A lone arginine stands among the histidines, glutamates and hydrophobic side chains of this site on Cupin, a protein from Burkholderiales. The binder is a 75-residue minibinder, and its starting version has no reliable placement on the target.

Target sequence, possibly one domain of the protein: MDIEAFKRKLIADGYLEIVEKTIEPNHVIDLHSHPYDVRALVLAGSATIACSGEAPRVYQAGDILEVEAGREHTEHYGPDGYSFLVGRRHRG

Starting binder: QRRRRRRRLPFEVEMEDRDGRPVTVSFLVDPSGRPYAVFQDGRLRNVVYVPPDARDPEAAGRRAARRAVDSGDPL

Backbone model:
Amino acid sequence: MDIEAFKRKLIADGYLEIVEKTIEPNHVIDLHSHPYDVRALVLAGSATIACSGEAPRVYQAGDILEVEAGREHTEHYGPDGYSFLVGRRHRG
Amino acid sequence: QRRRRRRRLPFEVEMEDRDGRPVTVSFLVDPSGRPYAVFQDGRLRNVVYVPPDARDPEAAGRRAARRAVDSGDPL
């Protein structure tokens, strides 16, 4: 995936807060939600994201994940470190 | 004591997260000349991009960094 093309698409679709993040190995975020839509591209490593009421799904480099505003989920980050590009679309 | 004009880049500012904890935000320029901000928020390293075509890139960068610091989440 071309990162610059992904950023341009994020902007075109209203995901105007763009943040690249690097997360330490094996990080866990318990059940939570946020008030914005997320569209993220995995750049390296892996993450397991489990939205409430759904089976967990593994995302690896090149995968795109989406979580709607208000959707409860957990996050389990893999053993090799992790980075991804997050676009956030604020309601408001 | 030497008076210095504020350097546009790189420079650092202190911000507070939504819990009142201090966060140091560094403002830098990428190889293409686009300004960005970097900060560590607990276990997360964040790189925040300034909107393209911002009329005042420093002000836009501070606003973008402020929003990112306030969120505090990986996603």

Every structure and every change in binding described here is computed, and nothing is measured at the bench. Mutations always refer to the binder, and each step is made on the best design so far.

## Step 1: V47->E

The modeled complex suggests that V47->E tightens binding relative to the starting design. The binder now takes a definite position, with E47, on its fourth strand, forming a salt bridge to target K7 and a backbone hydrogen bond to target I18. Valine offers the same backbone, so the charge pair is probably what settles the strand in place. E47 is carried forward.

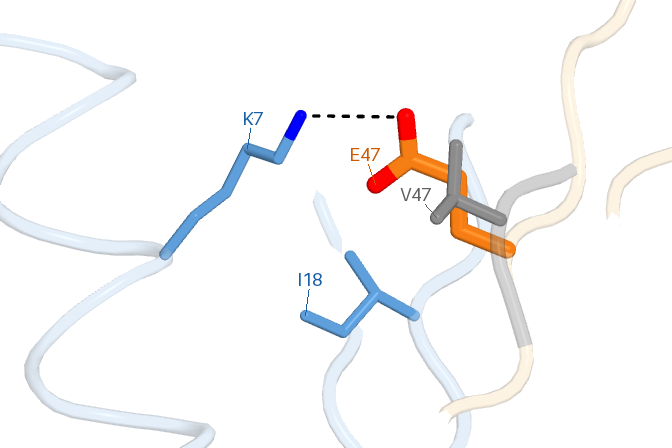
V47->E near target K7 and I18, with the old binder laid onto the new pose, the old side chain gray, the new one orange and target residues blue. Only one of the repeated predictions is pictured each time, with dashes for its possible hydrogen bonds; some don't hold up in repeat predictions, and the text doesn't count them.

## Step 2: L75->Q

With L75->Q, the binder is predicted to bind less readily. L75, its last residue, rests against target V38, L65, E75 and F84 while its backbone hydrogen bonds to target Y36 and R88. With glutamine the whole placement becomes uncertain, plausibly because a polar amide suits this largely hydrophobic pocket poorly. L75 stays.

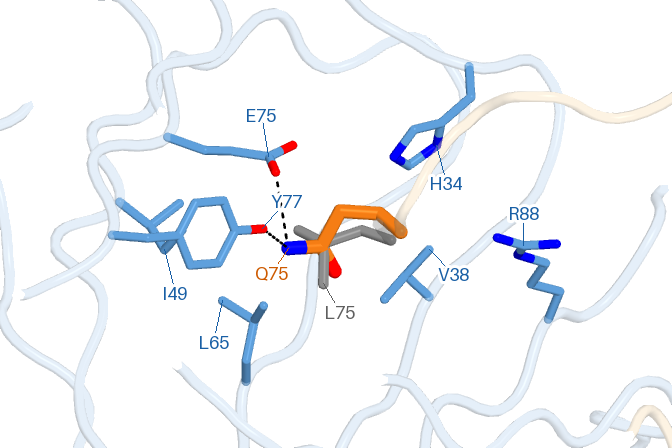
L75->Q among target residues including V38, L65, E75 and R88.

## Step 3: L44->E

Between the best design so far and the L44->E variant, the better predicted binder is the variant. On the fourth strand, leucine lies against target E20 and K21. Glutamate lies against target V19 and K21 and adds a salt bridge to that lysine, which may account for the gain. E44 is kept.

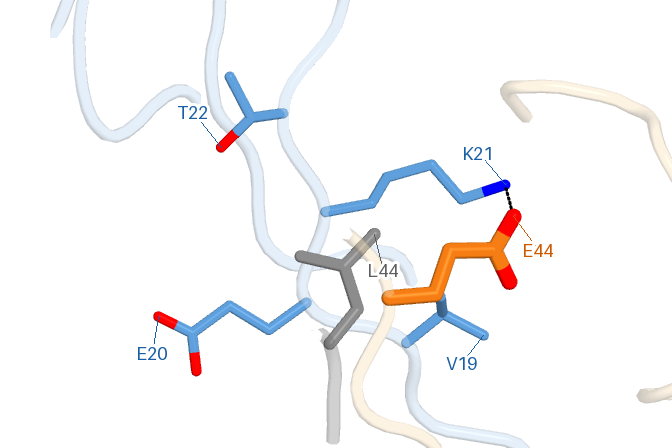
L44->E beside target V19, E20, K21 and T22.

## Step 4: E47->L and P52->R

The modeled complex suggests that E47->L with P52->R loosens binding greatly. L47 retains the backbone bond to target I18 but cannot pair with the charge of target K7, and binder E44 slips off target V19. Loop position 52 makes no lasting contact as either residue. The missing salt bridge is the likelier cause, though the mutations are not separated. Both are dropped.

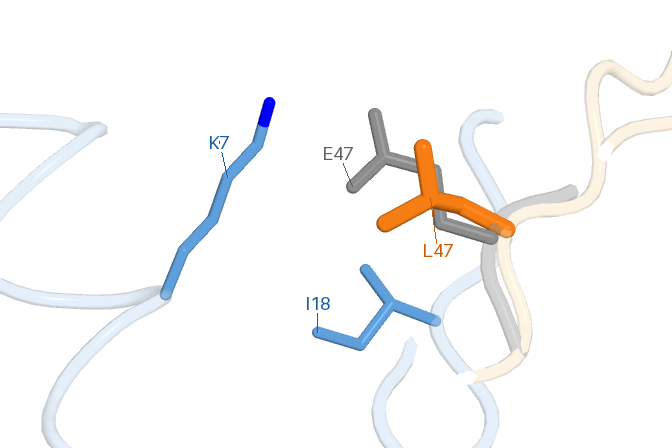
E47->L with target K7 and I18.

## Step 5: P51->G

Carrying P51->G, the binder is expected to bind less readily. The loop proline sits against target L16, which glycine only grazes, and glycine probably makes the loop more flexible too. Farther along, binder G72 and D73 gain contacts among target H27, H32 and H34, but D73 loses its backbone bond to target K21 and binder E44 leaves target V19. P51 stays.

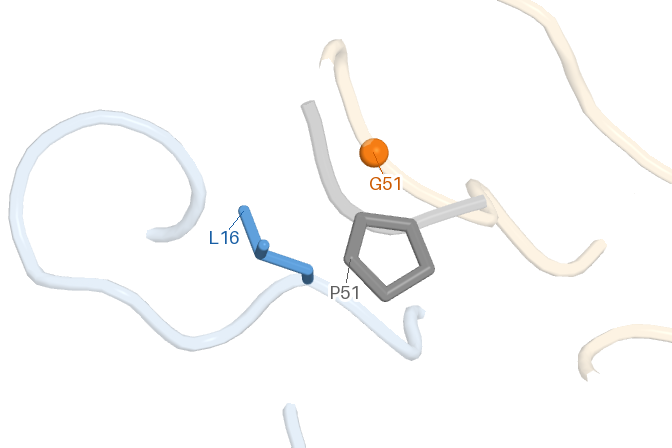
P51->G beside target L16, with the old binder laid onto the new pose.

## Step 6: R34->F and R43->L

Of the best design so far and the variant with R34->F and R43->L, the prediction favors the former. R34, on the third strand, leans on target I11, while phenylalanine finds no stable partner. Loop residue R43 forms a salt bridge with target E24, while leucine only brushes target E20. Binder E44 also loses target V19. Either substitution could be responsible, and both arginines stay.

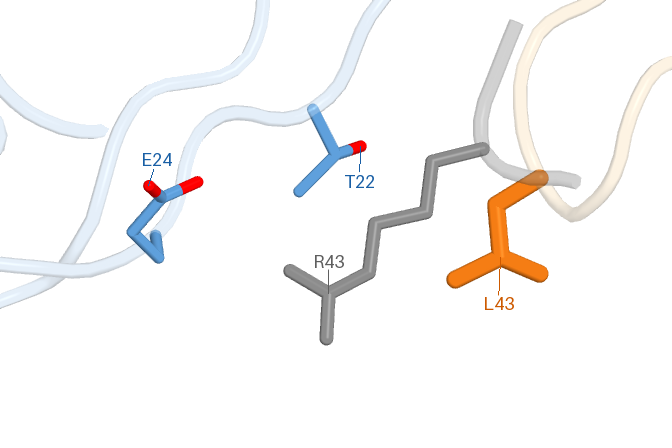
R43->L near target T22 and E24.

## Step 7: Y49->I

In the modeled complex, Y49->I loosens binding sharply. Tyrosine reaches from the fourth strand across target I11, L16 and I18, and its backbone pairs with that of L16. Isoleucine keeps only the I18 contact, and binder E44 loses target V19. This patch seems to need the breadth of a ring as well as hydrophobicity. Y49 stays.

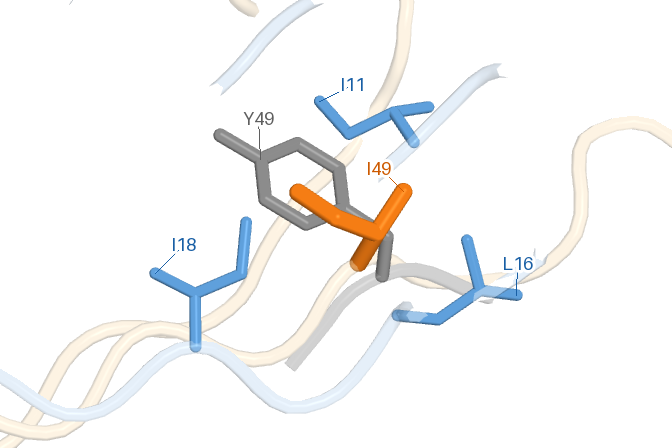
Y49->I against target I11, L16 and I18.

## Step 8: N46->D and E47->S

With N46->D and E47->S, the binder is predicted to bind far less readily. Beforehand, N46 touches target V19 and E47 holds target K7 and I18. Afterward, the binder has no dependable placement. Serine cannot form the salt bridge, and an acid one position earlier apparently does not substitute, perhaps because neighboring strand residues point in opposite directions. Neither mutation is kept.

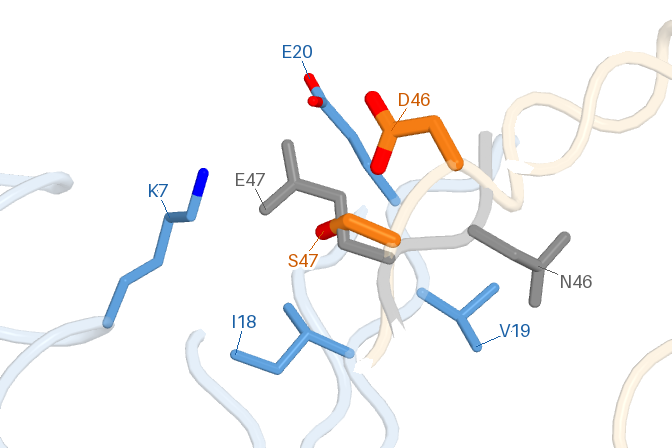
N46->D and E47->S near target K7, I18, V19 and E20, with the variant laid onto the earlier design's pose.

## Step 9: N46->A and V48->L

Between the best design so far and the variant with N46->A and V48->L, the variant is the better computed binder. Alanine preserves the contact that asparagine makes with target V19. Leucine settles against target E17, where valine only skims L16 and E17. Longer reach at 48 may help, as may removing a polar amide beside V19. Both mutations are carried forward.

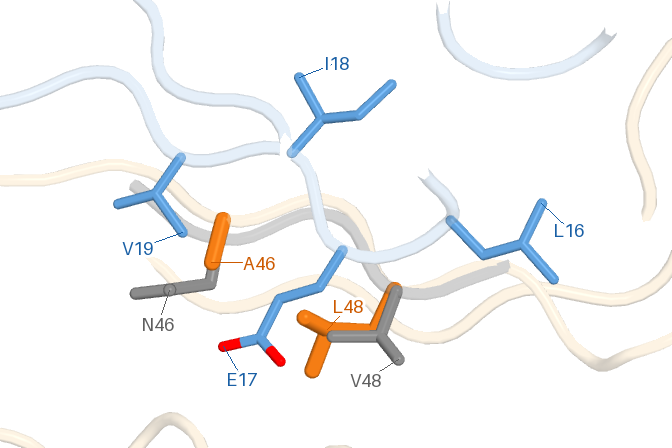
N46->A and V48->L along target L16, E17, I18 and V19.

## Step 10: P51->F, R67->T and L75->Y

The model suggests that P51->F, R67->T and L75->Y together weaken binding greatly. All the original residues touch the target: P51 meets L16, helix residue R67 pairs with E17 and hydrogen bonds to H90, and L75 occupies the hydrophobic pocket. The variant cannot be placed with confidence. Crowding by the new rings and loss of the salt bridge are both plausible causes. All three mutations are dropped.

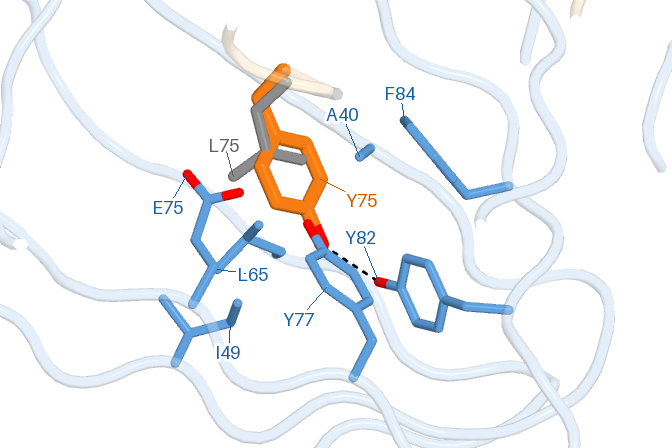
L75->Y among target residues including I49, L65, E75, Y77 and F84.

## Step 11: E47->L and D73->A

Given E47->L and D73->A, the binder is expected to bind much less readily. Alanine at loop position 73 keeps the backbone bonds to target K21 and R88. L47 keeps its bond to target I18 but loses the salt bridge to target K7. That loss also accompanies the large drop in step 4, which strengthens the case for E47 without isolating it. Neither mutation is kept.

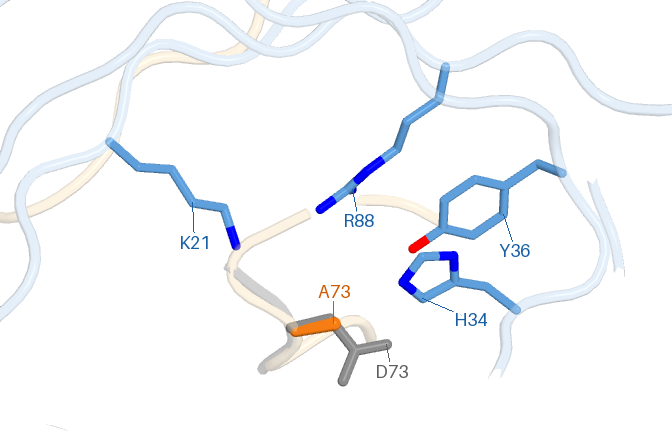
D73->A near target K21, H34, Y36 and R88.

## Step 12: E47->Y and Y49->D

Of the best design so far and the variant with E47->Y and Y49->D, the former is by far the better predicted binder. The variant has no settled position on the target. It removes the acid facing target K7 and puts a charge where a ring covers target I11, L16 and I18. The strand still carries an acid and a tyrosine, so their positions appear to matter. Both mutations are dropped.

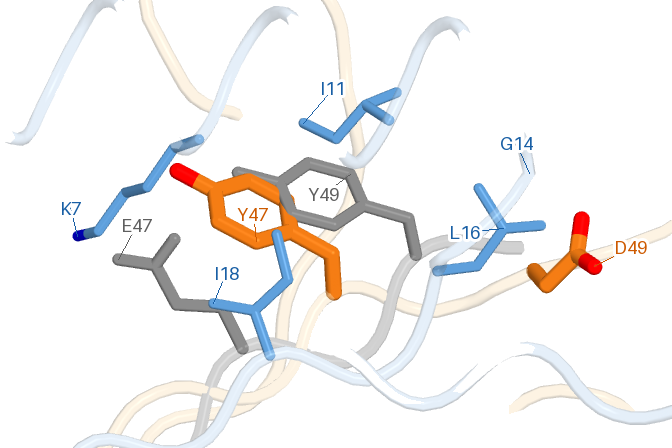
E47->Y and Y49->D near target K7, I11, L16 and I18, with the variant laid onto the earlier design's pose.

## Step 13: G72->D and D73->E

The modeled complex suggests that G72->D with D73->E tightens binding. Position 72, in the binder's tail, has no persistent contact before or after. E73 keeps the backbone bonds to target K21 and R88, and its longer side chain reaches target H34. That contact may outweigh a new approach to the like charge of target E75, though D72 could contribute indirectly. Both are carried forward.

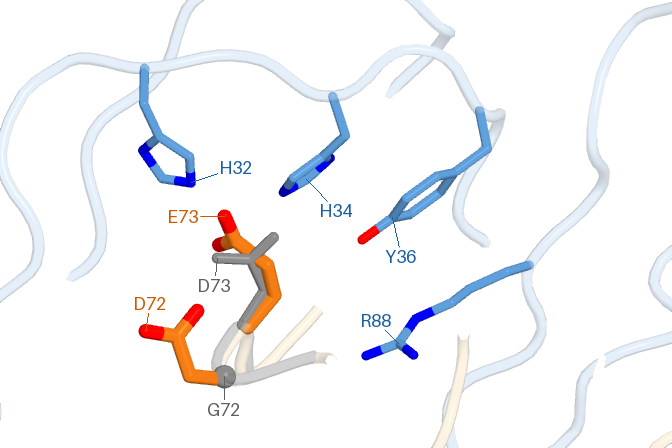
G72->D and D73->E near target H32, H34, Y36 and R88.

## Step 14: E44->Y

With E44->Y, the binder is predicted to bind less readily. Tyrosine still lies against target K21 but gives up the salt bridge and the contact with target V19, and binder A46 loses V19 too. The bulky ring may fit this stretch of paired strands less closely. E44 stays.

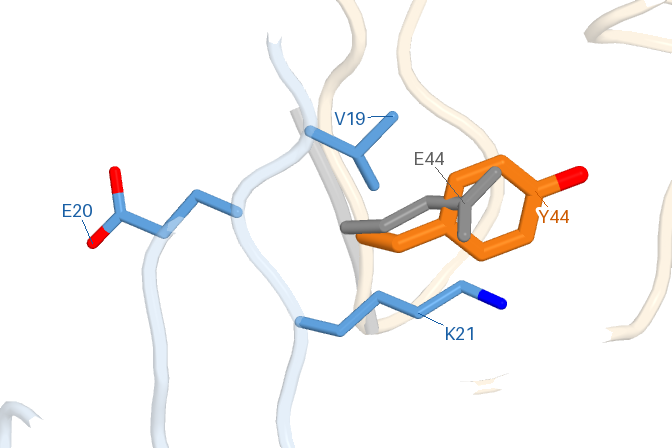
E44->Y beside target V19, E20 and K21.

## Step 15: R7->H, E44->Q and P74->A

Between the best design so far and the variant with R7->H, E44->Q and P74->A, the prediction favors the variant. Binder position 7 has no regular target contact either way. Q44 stays against target V19 and K21 without the salt bridge. A74 keeps target I23 and Y77 but gives up proline's contacts with I29 and F84.

Binder E73 is also no longer close to target E75. Relief of that repulsion may help, but the contacts otherwise do not explain the gain. All three mutations are kept.

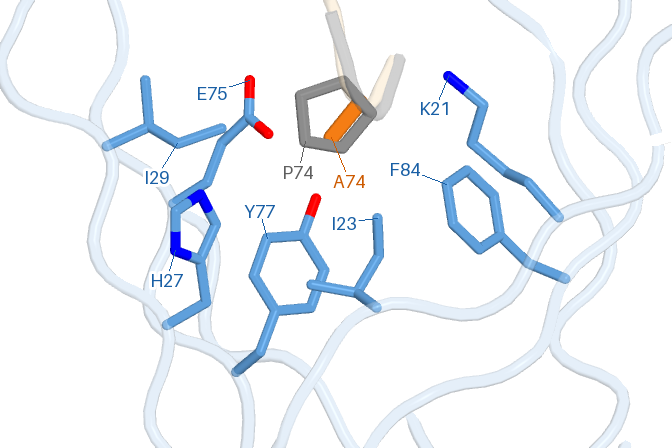
P74->A among target residues including I23, I29, E75, Y77 and F84.

## Step 16: Q44->L, D72->G and A74->P

In the modeled complex, Q44->L, D72->G and A74->P loosen binding greatly. L44 touches target V19 but no longer K21, and binder R43 loses its backbone pairing with target T22. The tail shifts as well. P74 leaves target I23 and Y77 for H32 and bonds to K21 and R88, while binder G72 bonds to target K21 and binder S71 to target R88. These new bonds apparently do not repay the lost packing and strand pairing. None of the mutations is kept.

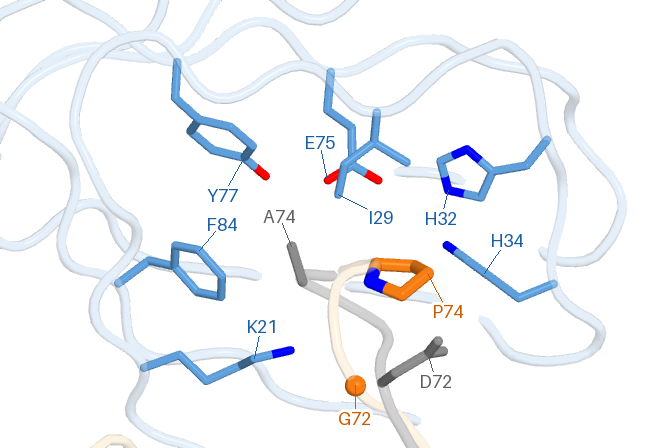
D72->G and A74->P near target residues including K21, H32 and Y77.

## Step 17: A68->M and E73->R

Carrying A68->M and E73->R, the binder is expected to bind far less readily. Methionine extends from the helix onto target E17 and V19, where alanine hardly reaches E17. R73 retains the backbone bonds to target K21 and R88 but loses target H34. A positive charge near those basic residues may be costly, or methionine may crowd the interface. Both are dropped.

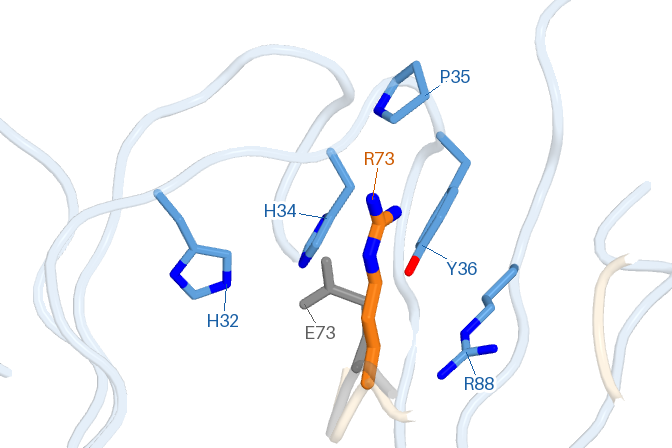
E73->R near target H32, H34, Y36 and R88.

## Step 18: A46->Q and R67->Y

Of the best design so far and the variant with A46->Q and R67->Y, the former is much the better computed binder. Glutamine makes fuller contact with target V19 than alanine now does. Y67 still rests on target H90 but loses the hydrogen bond to it and the salt bridge to target E17, and binder A74 leaves target I23. The lost polar contacts are a likely cause, although Q46 may share the blame. Neither mutation is kept.

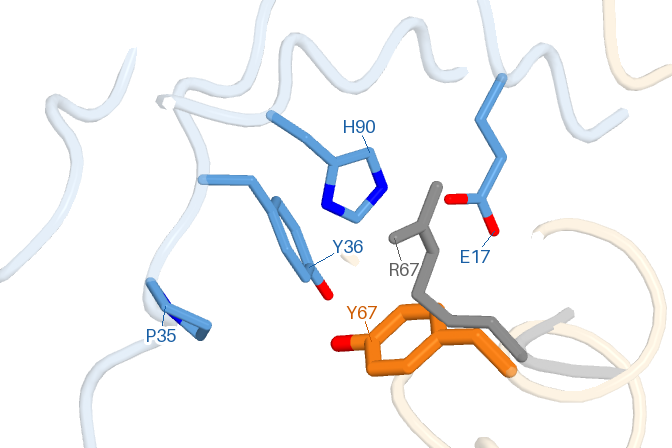
R67->Y near target E17, P35, Y36 and H90.

## Step 19: E73->W

The modeled complex suggests that E73->W loosens binding. Tryptophan keeps the backbone bonds and the contact with target H34 and adds target I29 and H32, while binder R34 comes away from target I11. The local contacts do not explain the decline, though accommodating the large ring may shift the binder elsewhere. E73 stays.

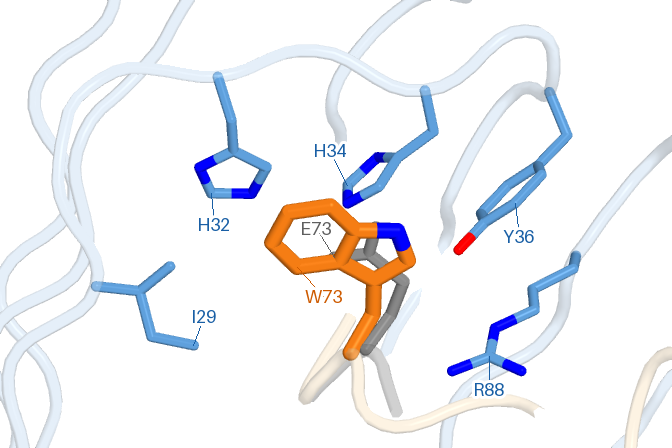
E73->W among target I29, H32, H34, Y36 and R88.

## The resulting design

The best design overall comes from step 15. It carries R7->H, L44->Q, N46->A, V47->E, V48->L, G72->D, D73->E and P74->A, has a confidently modeled interface, and is predicted to bind far better than the start.

Final binder: QRRRRRHRLPFEVEMEDRDGRPVTVSFLVDPSGRPYAVFQDGRQRAELYVPPDARDPEAAGRRAARRAVDSDEAL

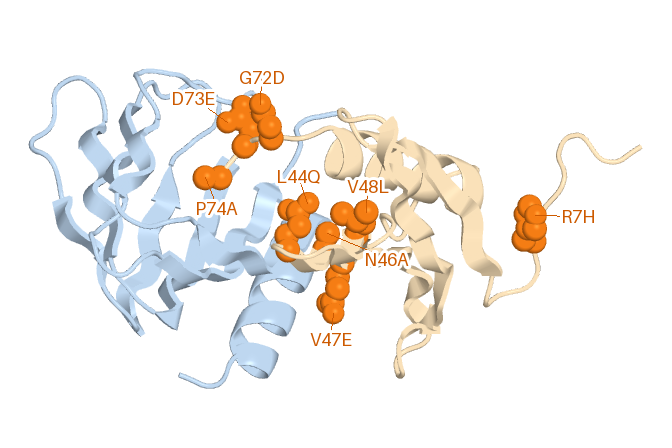
The whole final complex, with the target pale blue, the binder pale orange and side chains that differ from the start as orange spheres.

## What this target wants

The predictions favor a binder strand whose backbone pairs with target L16, I18, E20 and T22, here through binder Y49, E47, R45 and the adjoining R43. They favor glutamate at 47 facing target K7, a broad ring at 49 over target I11, L16 and I18, and proline at 51. At 44, glutamate does better than leucine or tyrosine, and glutamine also serves, so spanning target V19 and K21 may matter more than charge. Alanine at 46 and leucine at 48 are favored as a pair.

Beyond the strand, the favored design has R67 engaging target E17 and H90, a tail backbone bonded to target K21, Y36 and R88, and L75 in the pocket lined by target V38, L65 and F84. E73 and A74 belong to this arrangement, though each arrives alongside other mutations.

The predictions argue against glutamine at 75, isoleucine at 49, glycine at 51 and tryptophan at 73, and against every tested combination that removes E47 or R67, or R34 and R43 together. Adding bulk just to gain contact is a poor guide here, since several variants touch new target residues and are still predicted to bind worse.